Designing a nanobody against an Onchocerca RMI1_C domain-containing protein

How can a binder cover greasy side chains without stranding the charges and backbone groups beside them? This site on an RMI1_C domain-containing protein from Onchocerca mixes all three, and polar groups that lose their water generally need new partners.

The target sequence, possibly a single domain: MYNNTSLKNRTTALILPDATIQVVPHVNIIQRYRALNIVSIREAYQQRKYCLVAHRKRVQPIFCKLHAGLQFIGQSWTAGLRIADETCDALDCLVDNNAISDLIGFTPQEAQQAAAISDRTRVTYYKGRAQAVLETFKRLDLVLTIEFSSSSDVLPLIVNITNLSTALGLC

The starting nanobody: EVQLVESGGGLVQAGGSLRLFCAASGFTLSDGLTAWLRQAPGKRREWVALIFRSGGTRYADSVKDRFTISRDNAKNTVSLQMNSLKPEDTAIYFCARRGEGEPLLWGQGTQVTVSS

Computed backbone of the complex, before any changes:
Amino acid sequence: MYNNTSLKNRTTALILPDATIQVVPHVNIIQRYRALNIVSIREAYQQRKYCLVAHRKRVQPIFCKLHAGLQFIGQSWTAGLRIADETCDALDCLVDNNAISDLIGFTPQEAQQAAAISDRTRVTYYKGRAQAVLETFKRLDLVLTIEFSSSSDVLPLIVNITNLSTALGLC
Amino acid sequence: EVQLVESGGGLVQAGGSLRLFCAASGFTLSDGLTAWLRQAPGKRREWVALIFRSGGTRYADSVKDRFTISRDNAKNTVSLQMNSLKPEDTAIYFCARRGEGEPLLWGQGTQVTVSS
Repeated sequence: MYNNTSLKNRTTALILPDATIQVVPHVNIIQRYRALNIVSIREAYQQRKYCLVAHRKRVQPIFCKLHAGLQFIGQSWTAGLRIADETCDALDCLVDNNAISDLIGFTPQEAQQAAAISDRTRVTYYKGRAQAVLETFKRLDLVLTIEFSSSSDVLPLIVNITNLSTALGLC
Repeated sequence: EVQLVESGGGLVQAGGSLRLFCAASGFTLSDGLTAWLRQAPGKRREWVALIFRSGGTRYADSVKDRFTISRDNAKNTVSLQMNSLKPEDTAIYFCARRGEGEPLLWGQGTQVTVSS
């Protein structure tokens, strides 16, 4: 007879291989995962052909790499991210300022103010946070919300970055 | 029954080579993305090499030019050739597969230990 704990661990490993999760009694993790409506990058991109307006889809990349670093441009964060999944070897995206600010935990204005008054403690903290953001893109459990324009001349825009455990309401 | 089974791990001296194999039963590897990942003690699991449905490959910077991922469709296996091994390559190596719109399916892992 297989151990129920062993079966739960194998199911958790199939869905959240690197995530630390709290197993909540009576939670159907597979049903919650399906409710996220995660689609492939190819499917998300091809929906452009049938939409008159911008549309948003959730994707789960297996690979993320910065190809344009985290920068201040015009008082906004900007970054370029190349992503891949099982259906697409590479899609170049921009990362929205609000998504970066939410992830990093401070605005470009806050960083500029700390530097302007020579607040060394805040500057050091902000540098650490910015570096931690770069490490986040190496995670295997990211869930990205991407806005695709109806125009092919506009790069897809990552408007939200989260992880699978948070998206499933488990932490 | 659906399974991924890793093999080929072991103990090897620095500078040596190993070849890992991932065998699938109950589904076809060429219909999806297959990856090798690893987890060193006290660290998070990280990807090492990917092979896409198209046959395109990707490697982590730390293993580029030393490791080669390949797929044998006739045998329904994916392999990882690991050359010029370093002590920092010591980890449990996992095979994983994702079909379109599916969650990741994991193998049990195989230990690779590189002695200095």

All structures and binding outcomes here are computed predictions, with no affinity measurements behind them. Numbering runs sequentially along each chain and follows no antibody scheme. Each candidate makes substitutions in the parent sequence, the best nanobody so far, within its binding loops CDR1, CDR2 and CDR3.

1. What does Arg98→Asn do in CDR3, where arginine forms a salt bridge with target Glu86 and a hydrogen bond to the backbone of target Gln60? Prediction: It is predicted to be strongly deleterious, leaving no reliable binding pose. Asparagine is uncharged and probably too short to serve both partners.

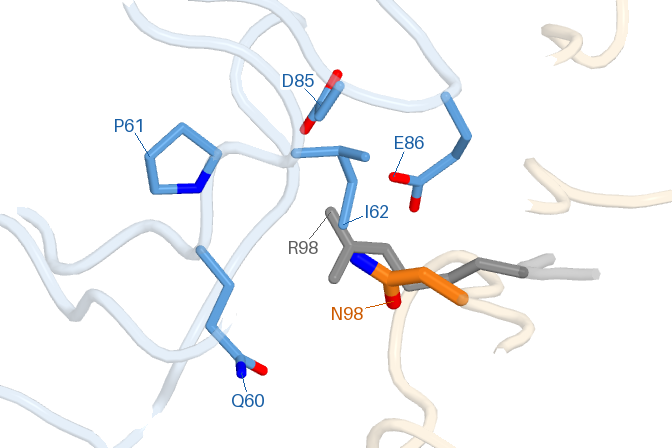
Arg98→Asn near target Gln60 and Glu86, with the old side chain gray, the new one orange and target residues blue. The close-ups each come from a single predicted structure, whose polar contacts are dashed; only those that persist from model to model count as bonds in the text.

2. Glu100 in CDR3 hydrogen-bonds to target Ser40, touches target Thr87 and pairs with target Arg42, while lying near the like charge of target Glu43. How does Glu100→Ser fare? Prediction: A deleterious effect is expected, and the pose is uncertain. Losing the attraction may outweigh relieving the repulsion.

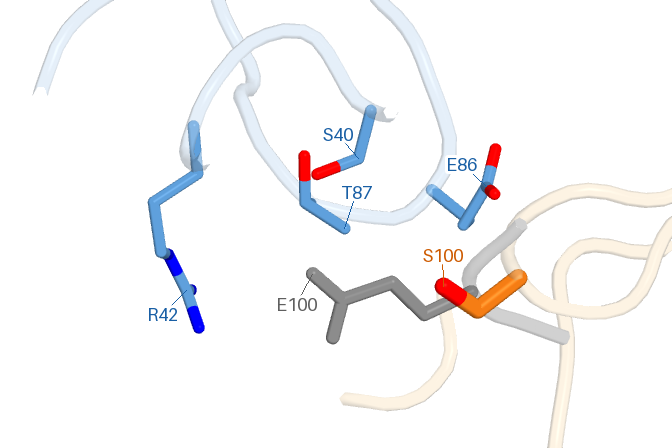
Glu100→Ser beside target Ser40 and Arg42.

3. What follows from Pro103→Ile, at a CDR3 position resting against target Tyr33? Prediction: The substitution is predicted to be strongly deleterious. No dependable complex emerges, so contacts cannot explain the result; isoleucine's branching close to the backbone might suit this loop poorly.

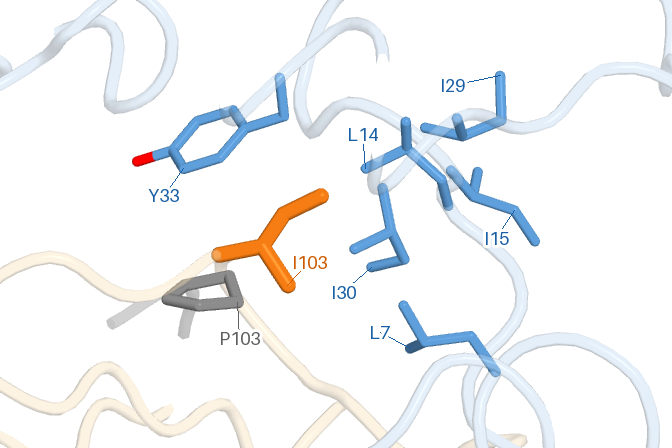
Pro103→Ile near target Leu14 and Tyr33.

4. How do Leu33→Ile, Arg53→Tyr and Arg98→Ser act together? Binder Leu33 in CDR1 touches target Ile62 and Glu86, Arg53 in CDR2 lies near the like-charged target Arg42, and Arg98 holds target Gln60 and Glu86. Prediction: The combination is predicted to be strongly deleterious, with no settled pose. Losing Arg98 could suffice, as candidate 1 suggests, but the effects cannot be separated.

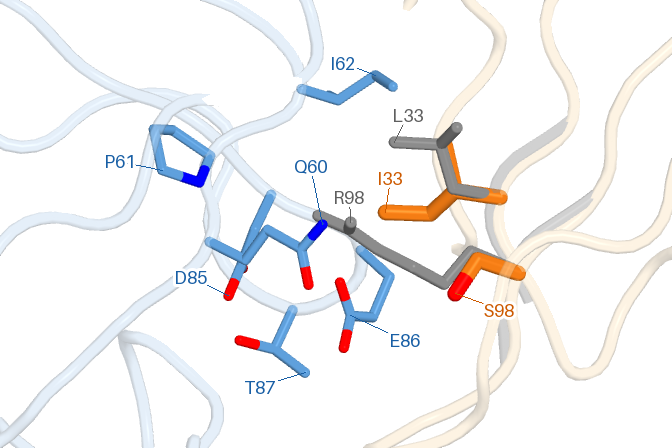
Arg98→Ser and Leu33→Ile, overlaid on the parent pose near target Gln60, Ile62 and Glu86.

5. In CDR2, Phe52 lies against target Ala84 and Asp89, and Arg58 bonds to that aspartate's backbone; in CDR3, Glu100 pairs with target Arg42. What happens with Phe52→Leu, Arg58→Glu and Glu100→Ile? Prediction: The computed effect is strongly deleterious, and the binder cannot be placed reliably. A lost ring, a lost salt bridge and a new acid near target Asp89 could each contribute.

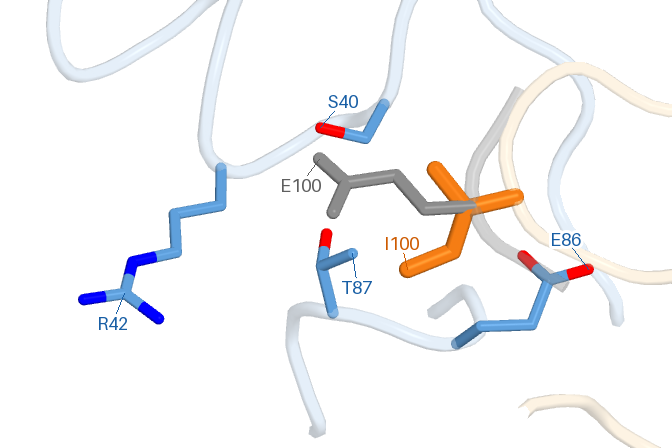
Glu100→Ile near target Ser40, Arg42 and Thr87.

6. What does Phe52→Trp do to the CDR2 contact with target Ala84 and Asp89? Prediction: It is predicted to be strongly beneficial, and this candidate becomes the parent sequence. Trp52 lies against target Glu86 and Asp89 and hydrogen-bonds to the backbone of target Asp85. Its broader ring and NH donor, which phenylalanine lacks, apparently outweigh the loss of a hydrogen bond between binder Ser54 and target Asp89.

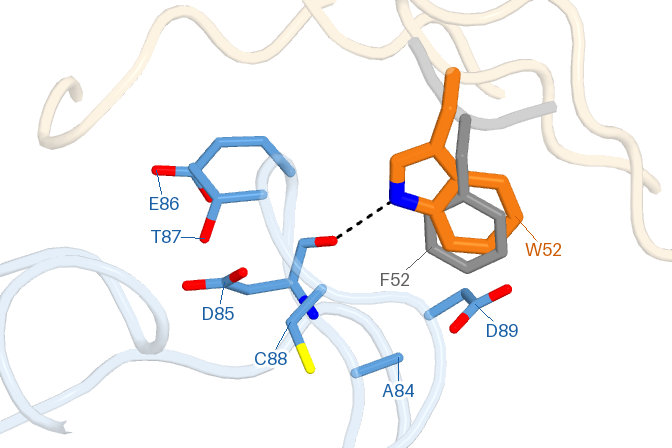
Phe52→Trp beside target Asp85, Glu86 and Asp89.

7. Binder Leu33 and Trp52 now both touch target Glu86, while Leu104 in CDR3 meets target Ile62. What comes of Leu33→Arg, Trp52→Thr and Leu104→Phe? Prediction: Together they are predicted to be strongly deleterious, giving no trustworthy pose. Removing tryptophan's ring is a plausible cause, though the other substitutions may matter too.

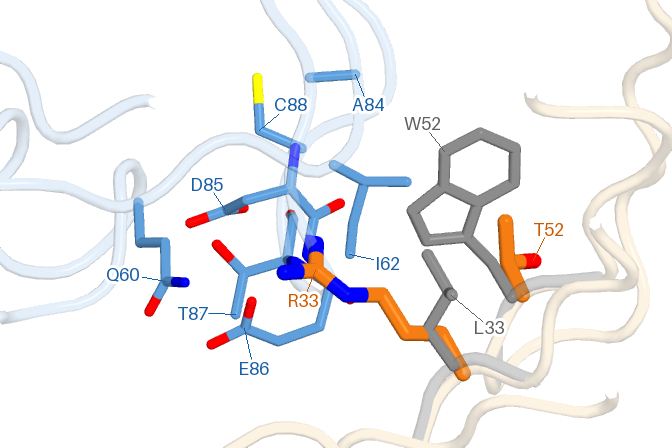
Leu33→Arg and Trp52→Thr, overlaid on the parent pose near target Asp85 and Glu86.

8. How does a candidate with Leu33→Lys, Arg58→His and Gly99→Ser compare? Leu33 contacts target Glu86, Gly99 in CDR3 grazes it, and Arg58 now rests on target Phe63. Prediction: This set is expected to be strongly deleterious, and its placement is unresolved. Burying lysine or restricting glycine's flexible backbone might be responsible.

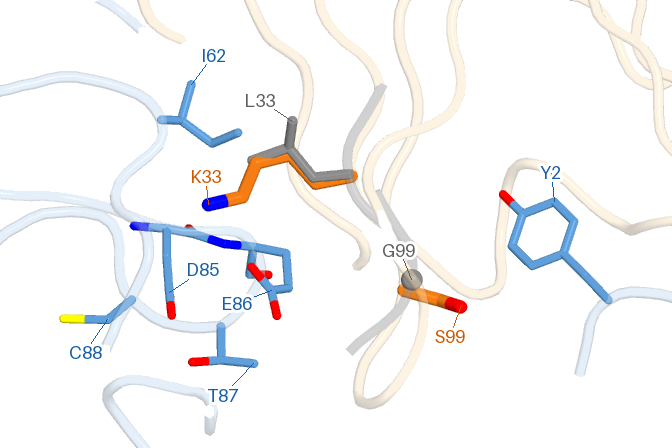
Leu33→Lys and Gly99→Ser, overlaid on the parent pose near target Ile62 and Glu86.

9. Within CDR3, the Gly101 backbone bonds to target Glu86, Pro103 touches target Leu14 and Tyr33, and Leu104 meets target Ile62. What do Gly101→Ser, Pro103→Asn and Leu104→Glu bring? Prediction: A strongly deleterious result is computed, without a convincing pose. Polar side chains are probably poor partners for this largely nonpolar patch.

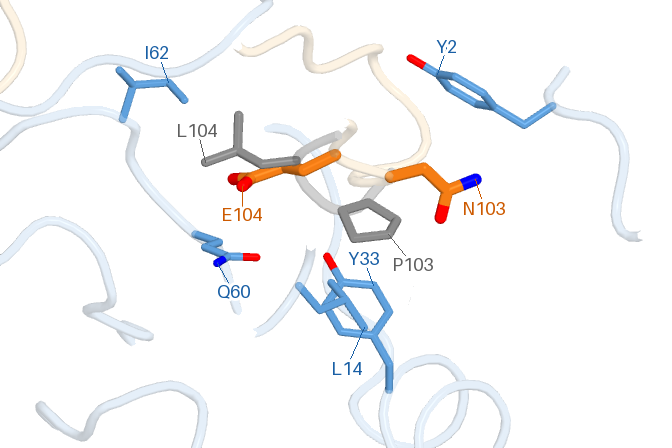
Leu104→Glu and Pro103→Asn, overlaid on the parent pose near target Leu14, Tyr33 and Ile62.

10. What about Glu100→Pro, Pro103→Leu and Leu105→Lys in CDR3? The original residues contact target Ser40 and Arg42, target Leu14 and Tyr33, and target Arg10, respectively. Prediction: The trio is predicted to be strongly deleterious. In a shifted pose, Pro100 only brushes target Glu86, Leu103 touches target Tyr33, and Lys105 finds no lasting partner. Binder Leu50 and Arg98 lose packing against target Phe63 and Glu86, respectively, suggesting that the disturbance spreads.

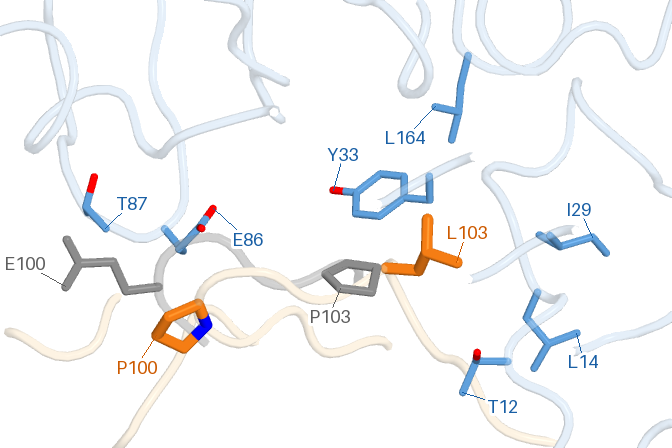
Glu100→Pro and Pro103→Leu near target Leu14, Tyr33 and Glu86.

11. What is the effect of Trp52→Leu, where tryptophan bonds to the backbone of target Asp85 and covers target Glu86 and Asp89? Prediction: Leucine is predicted to be strongly deleterious, with no clear binding arrangement. Hydrophobic character alone seems insufficient here.

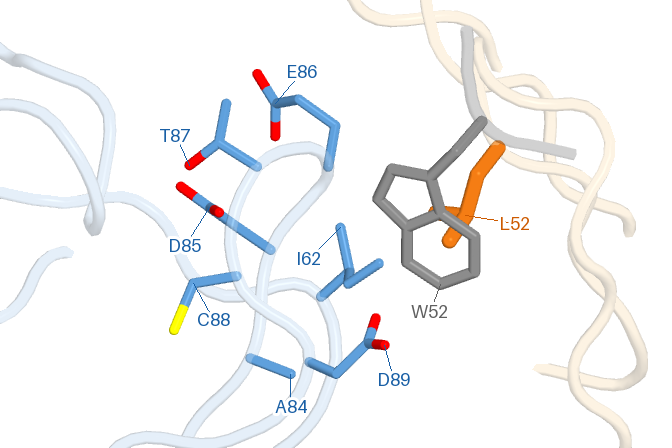
Trp52→Leu beside target Asp85, Glu86 and Asp89.

12. Arg98 makes both packing and polar contacts with target Gln60 and Glu86. How does Arg98→Leu fare? Prediction: The modelled effect is strongly deleterious, and no reliable pose is found. Together with the asparagine result, this suggests that the position needs arginine's reach and charged tip.

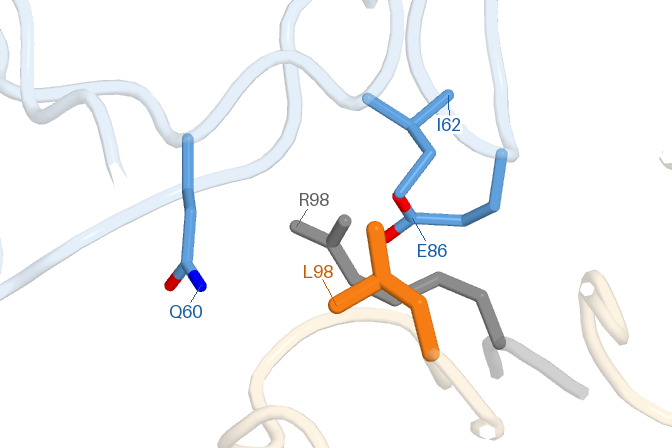
Arg98→Leu near target Gln60, Ile62 and Glu86.

13. What happens when Arg58→Ala shortens the CDR2 side chain lying against target Phe63? Prediction: The substitution is predicted to be roughly neutral, and the parent sequence keeps arginine. Ala58 makes no persistent target contact, so the original packing probably contributes little.

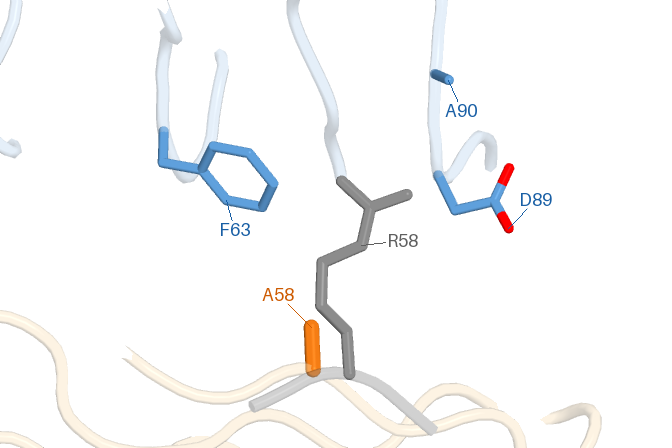
Arg58→Ala near target Phe63 and Asp89.

14. With Trp52 present, what does Glu100→Ser do at the contact with target Ser40, Arg42 and Thr87? Prediction: It is again predicted to be deleterious. Ser100 merely grazes target Glu86, binder Gly101 loses its backbone bond to that residue, and binder Leu50 leaves target Phe63. The acid may help position the surrounding loop.

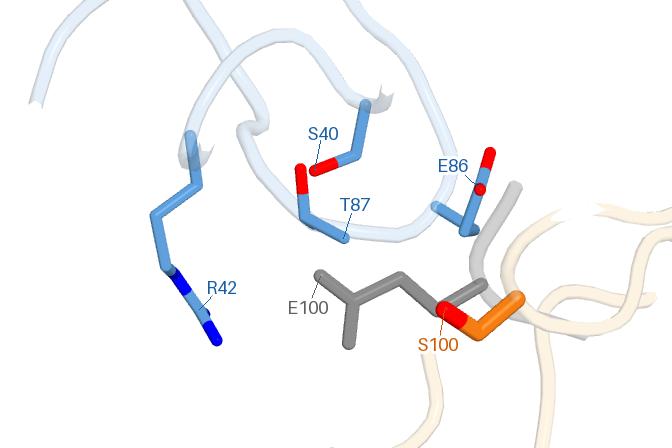
Glu100→Ser near target Ser40, Arg42 and Glu86.

15. How does Trp52→Asn behave at the position that donates a hydrogen bond to the backbone of target Asp85? Prediction: A strongly deleterious effect is expected, with the pose undetermined. Asparagine can also donate hydrogen bonds, but presumably lacks the necessary reach and aromatic surface.

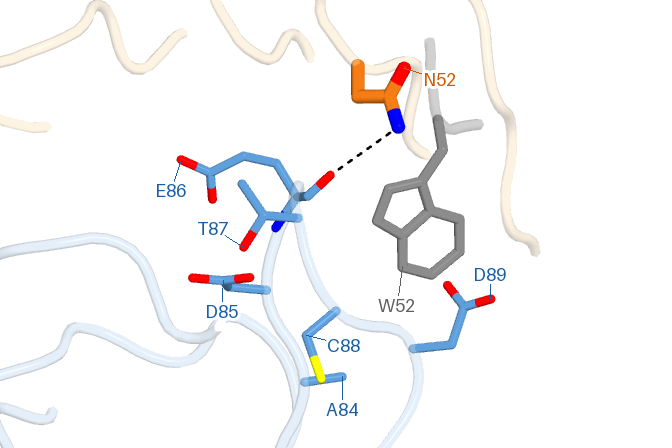
Trp52→Asn beside target Asp85 and Asp89.

16. What results from Glu100→Val, which puts a nonpolar branch where glutamate meets target Ser40, Arg42 and Thr87? Prediction: Valine is predicted to be deleterious. It retains packing against target Thr87, which apparently cannot make up for the missing hydrogen bond and salt bridge.

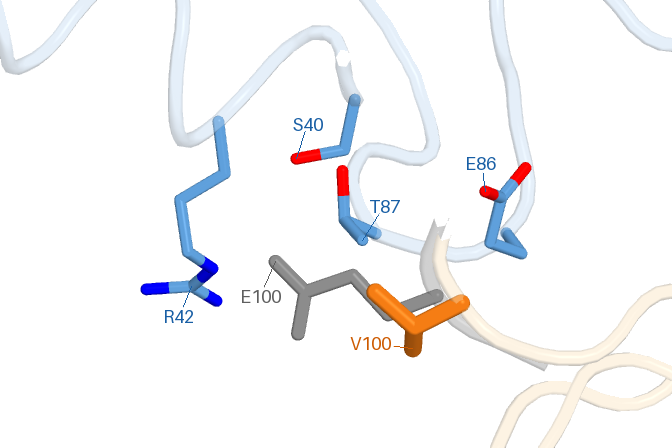
Glu100→Val near target Ser40, Arg42 and Thr87.

17. In CDR3, Glu100 pairs with target Arg42, Glu102 skims target Tyr33, and Pro103 touches target Leu14 and Tyr33. What do Glu100→Asp, Glu102→Lys and Pro103→Trp do together? Prediction: They are predicted to be beneficial, and all three enter the parent sequence. The pose shifts: Asp100 forms a salt bridge with target Lys8 and a backbone hydrogen bond to target Glu86. Lys102 lies along target Tyr33 and Ile38, bonding to the latter's backbone. Trp103 covers target Leu16 and Ile62 and bonds to the backbone of target Leu140. Binder Gly99 gains a backbone bond to target Glu86 and framework Trp106 reaches target Thr12, while Arg98 loses packing against target Gln60. The added packing and backbone bonds plausibly explain the gain, but no single substitution can be credited.

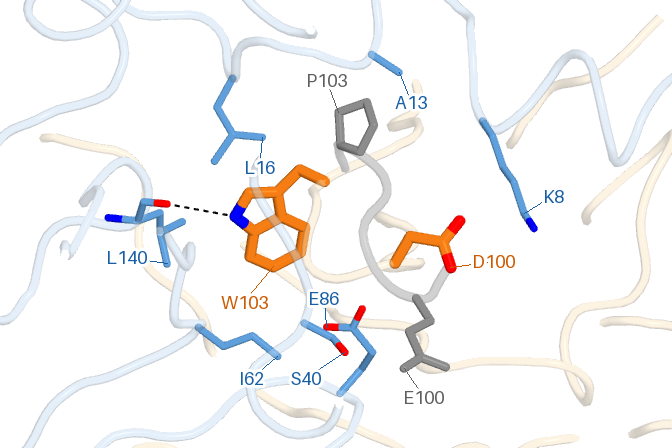
Glu100→Asp and Pro103→Trp among target Lys8, Leu16, Ile62 and Leu140.

18. What does Gly99→Arg do where the CDR3 backbone bonds to the acidic target Glu86? Prediction: It is predicted to be deleterious, so glycine stays. Arg99 makes only glancing contact with target Glu86, the pose moves, and binder Trp106 loses its packing against target Thr12 and Ala13. Glycine's small size or flexibility probably matters more than a potential charge pair.

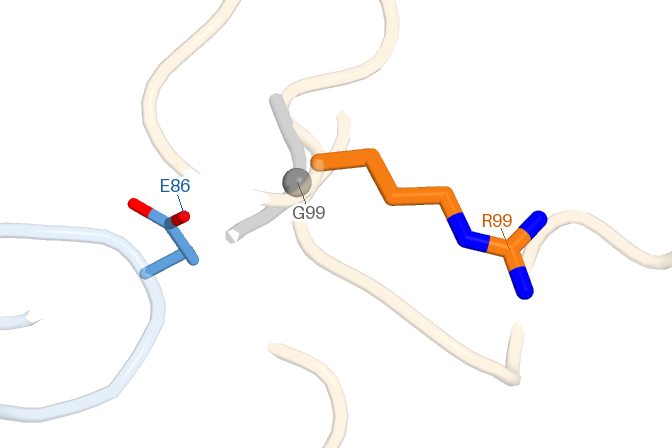
Gly99→Arg beside target Glu86.

The best design overall is candidate 17, carrying Phe52→Trp, Glu100→Asp, Glu102→Lys and Pro103→Trp. It is predicted to be far better than the starting nanobody, and its interface is modelled with confidence.

Its sequence: EVQLVESGGGLVQAGGSLRLFCAASGFTLSDGLTAWLRQAPGKRREWVALIWRSGGTRYADSVKDRFTISRDNAKNTVSLQMNSLKPEDTAIYFCARRGDGKWLLWGQGTQVTVSS

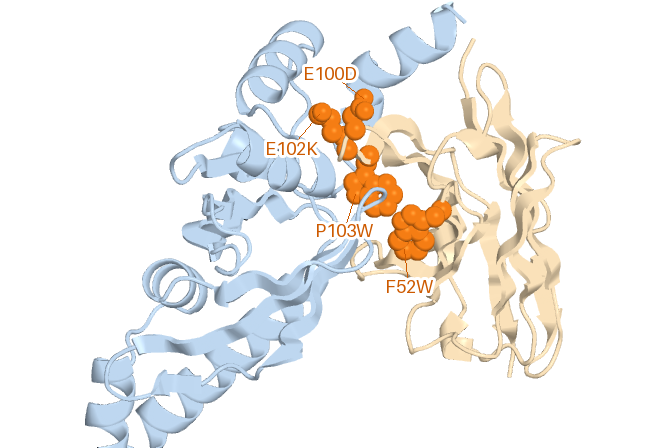
The whole final complex, with the target pale blue, the binder pale orange and side chains that differ from the start as orange spheres.

The predictions favor a binder organized around target Glu86 and the nearby backbone. The clearest preferences are tryptophan at binder position 52, combining an aromatic face with a hydrogen-bond donor, and arginine at 98, spanning target Gln60 and Glu86. An acid is favored at 100, flanked by glycines whose backbones bond to target Glu86. Asp100, Lys102 and Trp103 are supported as a group. Framework Leu37, Trp47 and Trp106 cover nonpolar target residues including Leu140, Phe63 and Pro17, although their importance is untested, while the Arg58 side chain appears dispensable.

The predictions argue against smaller, nonaromatic residues at binder position 52, short uncharged ones at 98, loss of the acid at 100, and arginine at 99. At 103, hydrophobicity alone is no guide, since isoleucine is disfavored. The favored side chains tend to do two jobs, covering nonpolar surface while offering a partner to a nearby charge or backbone group.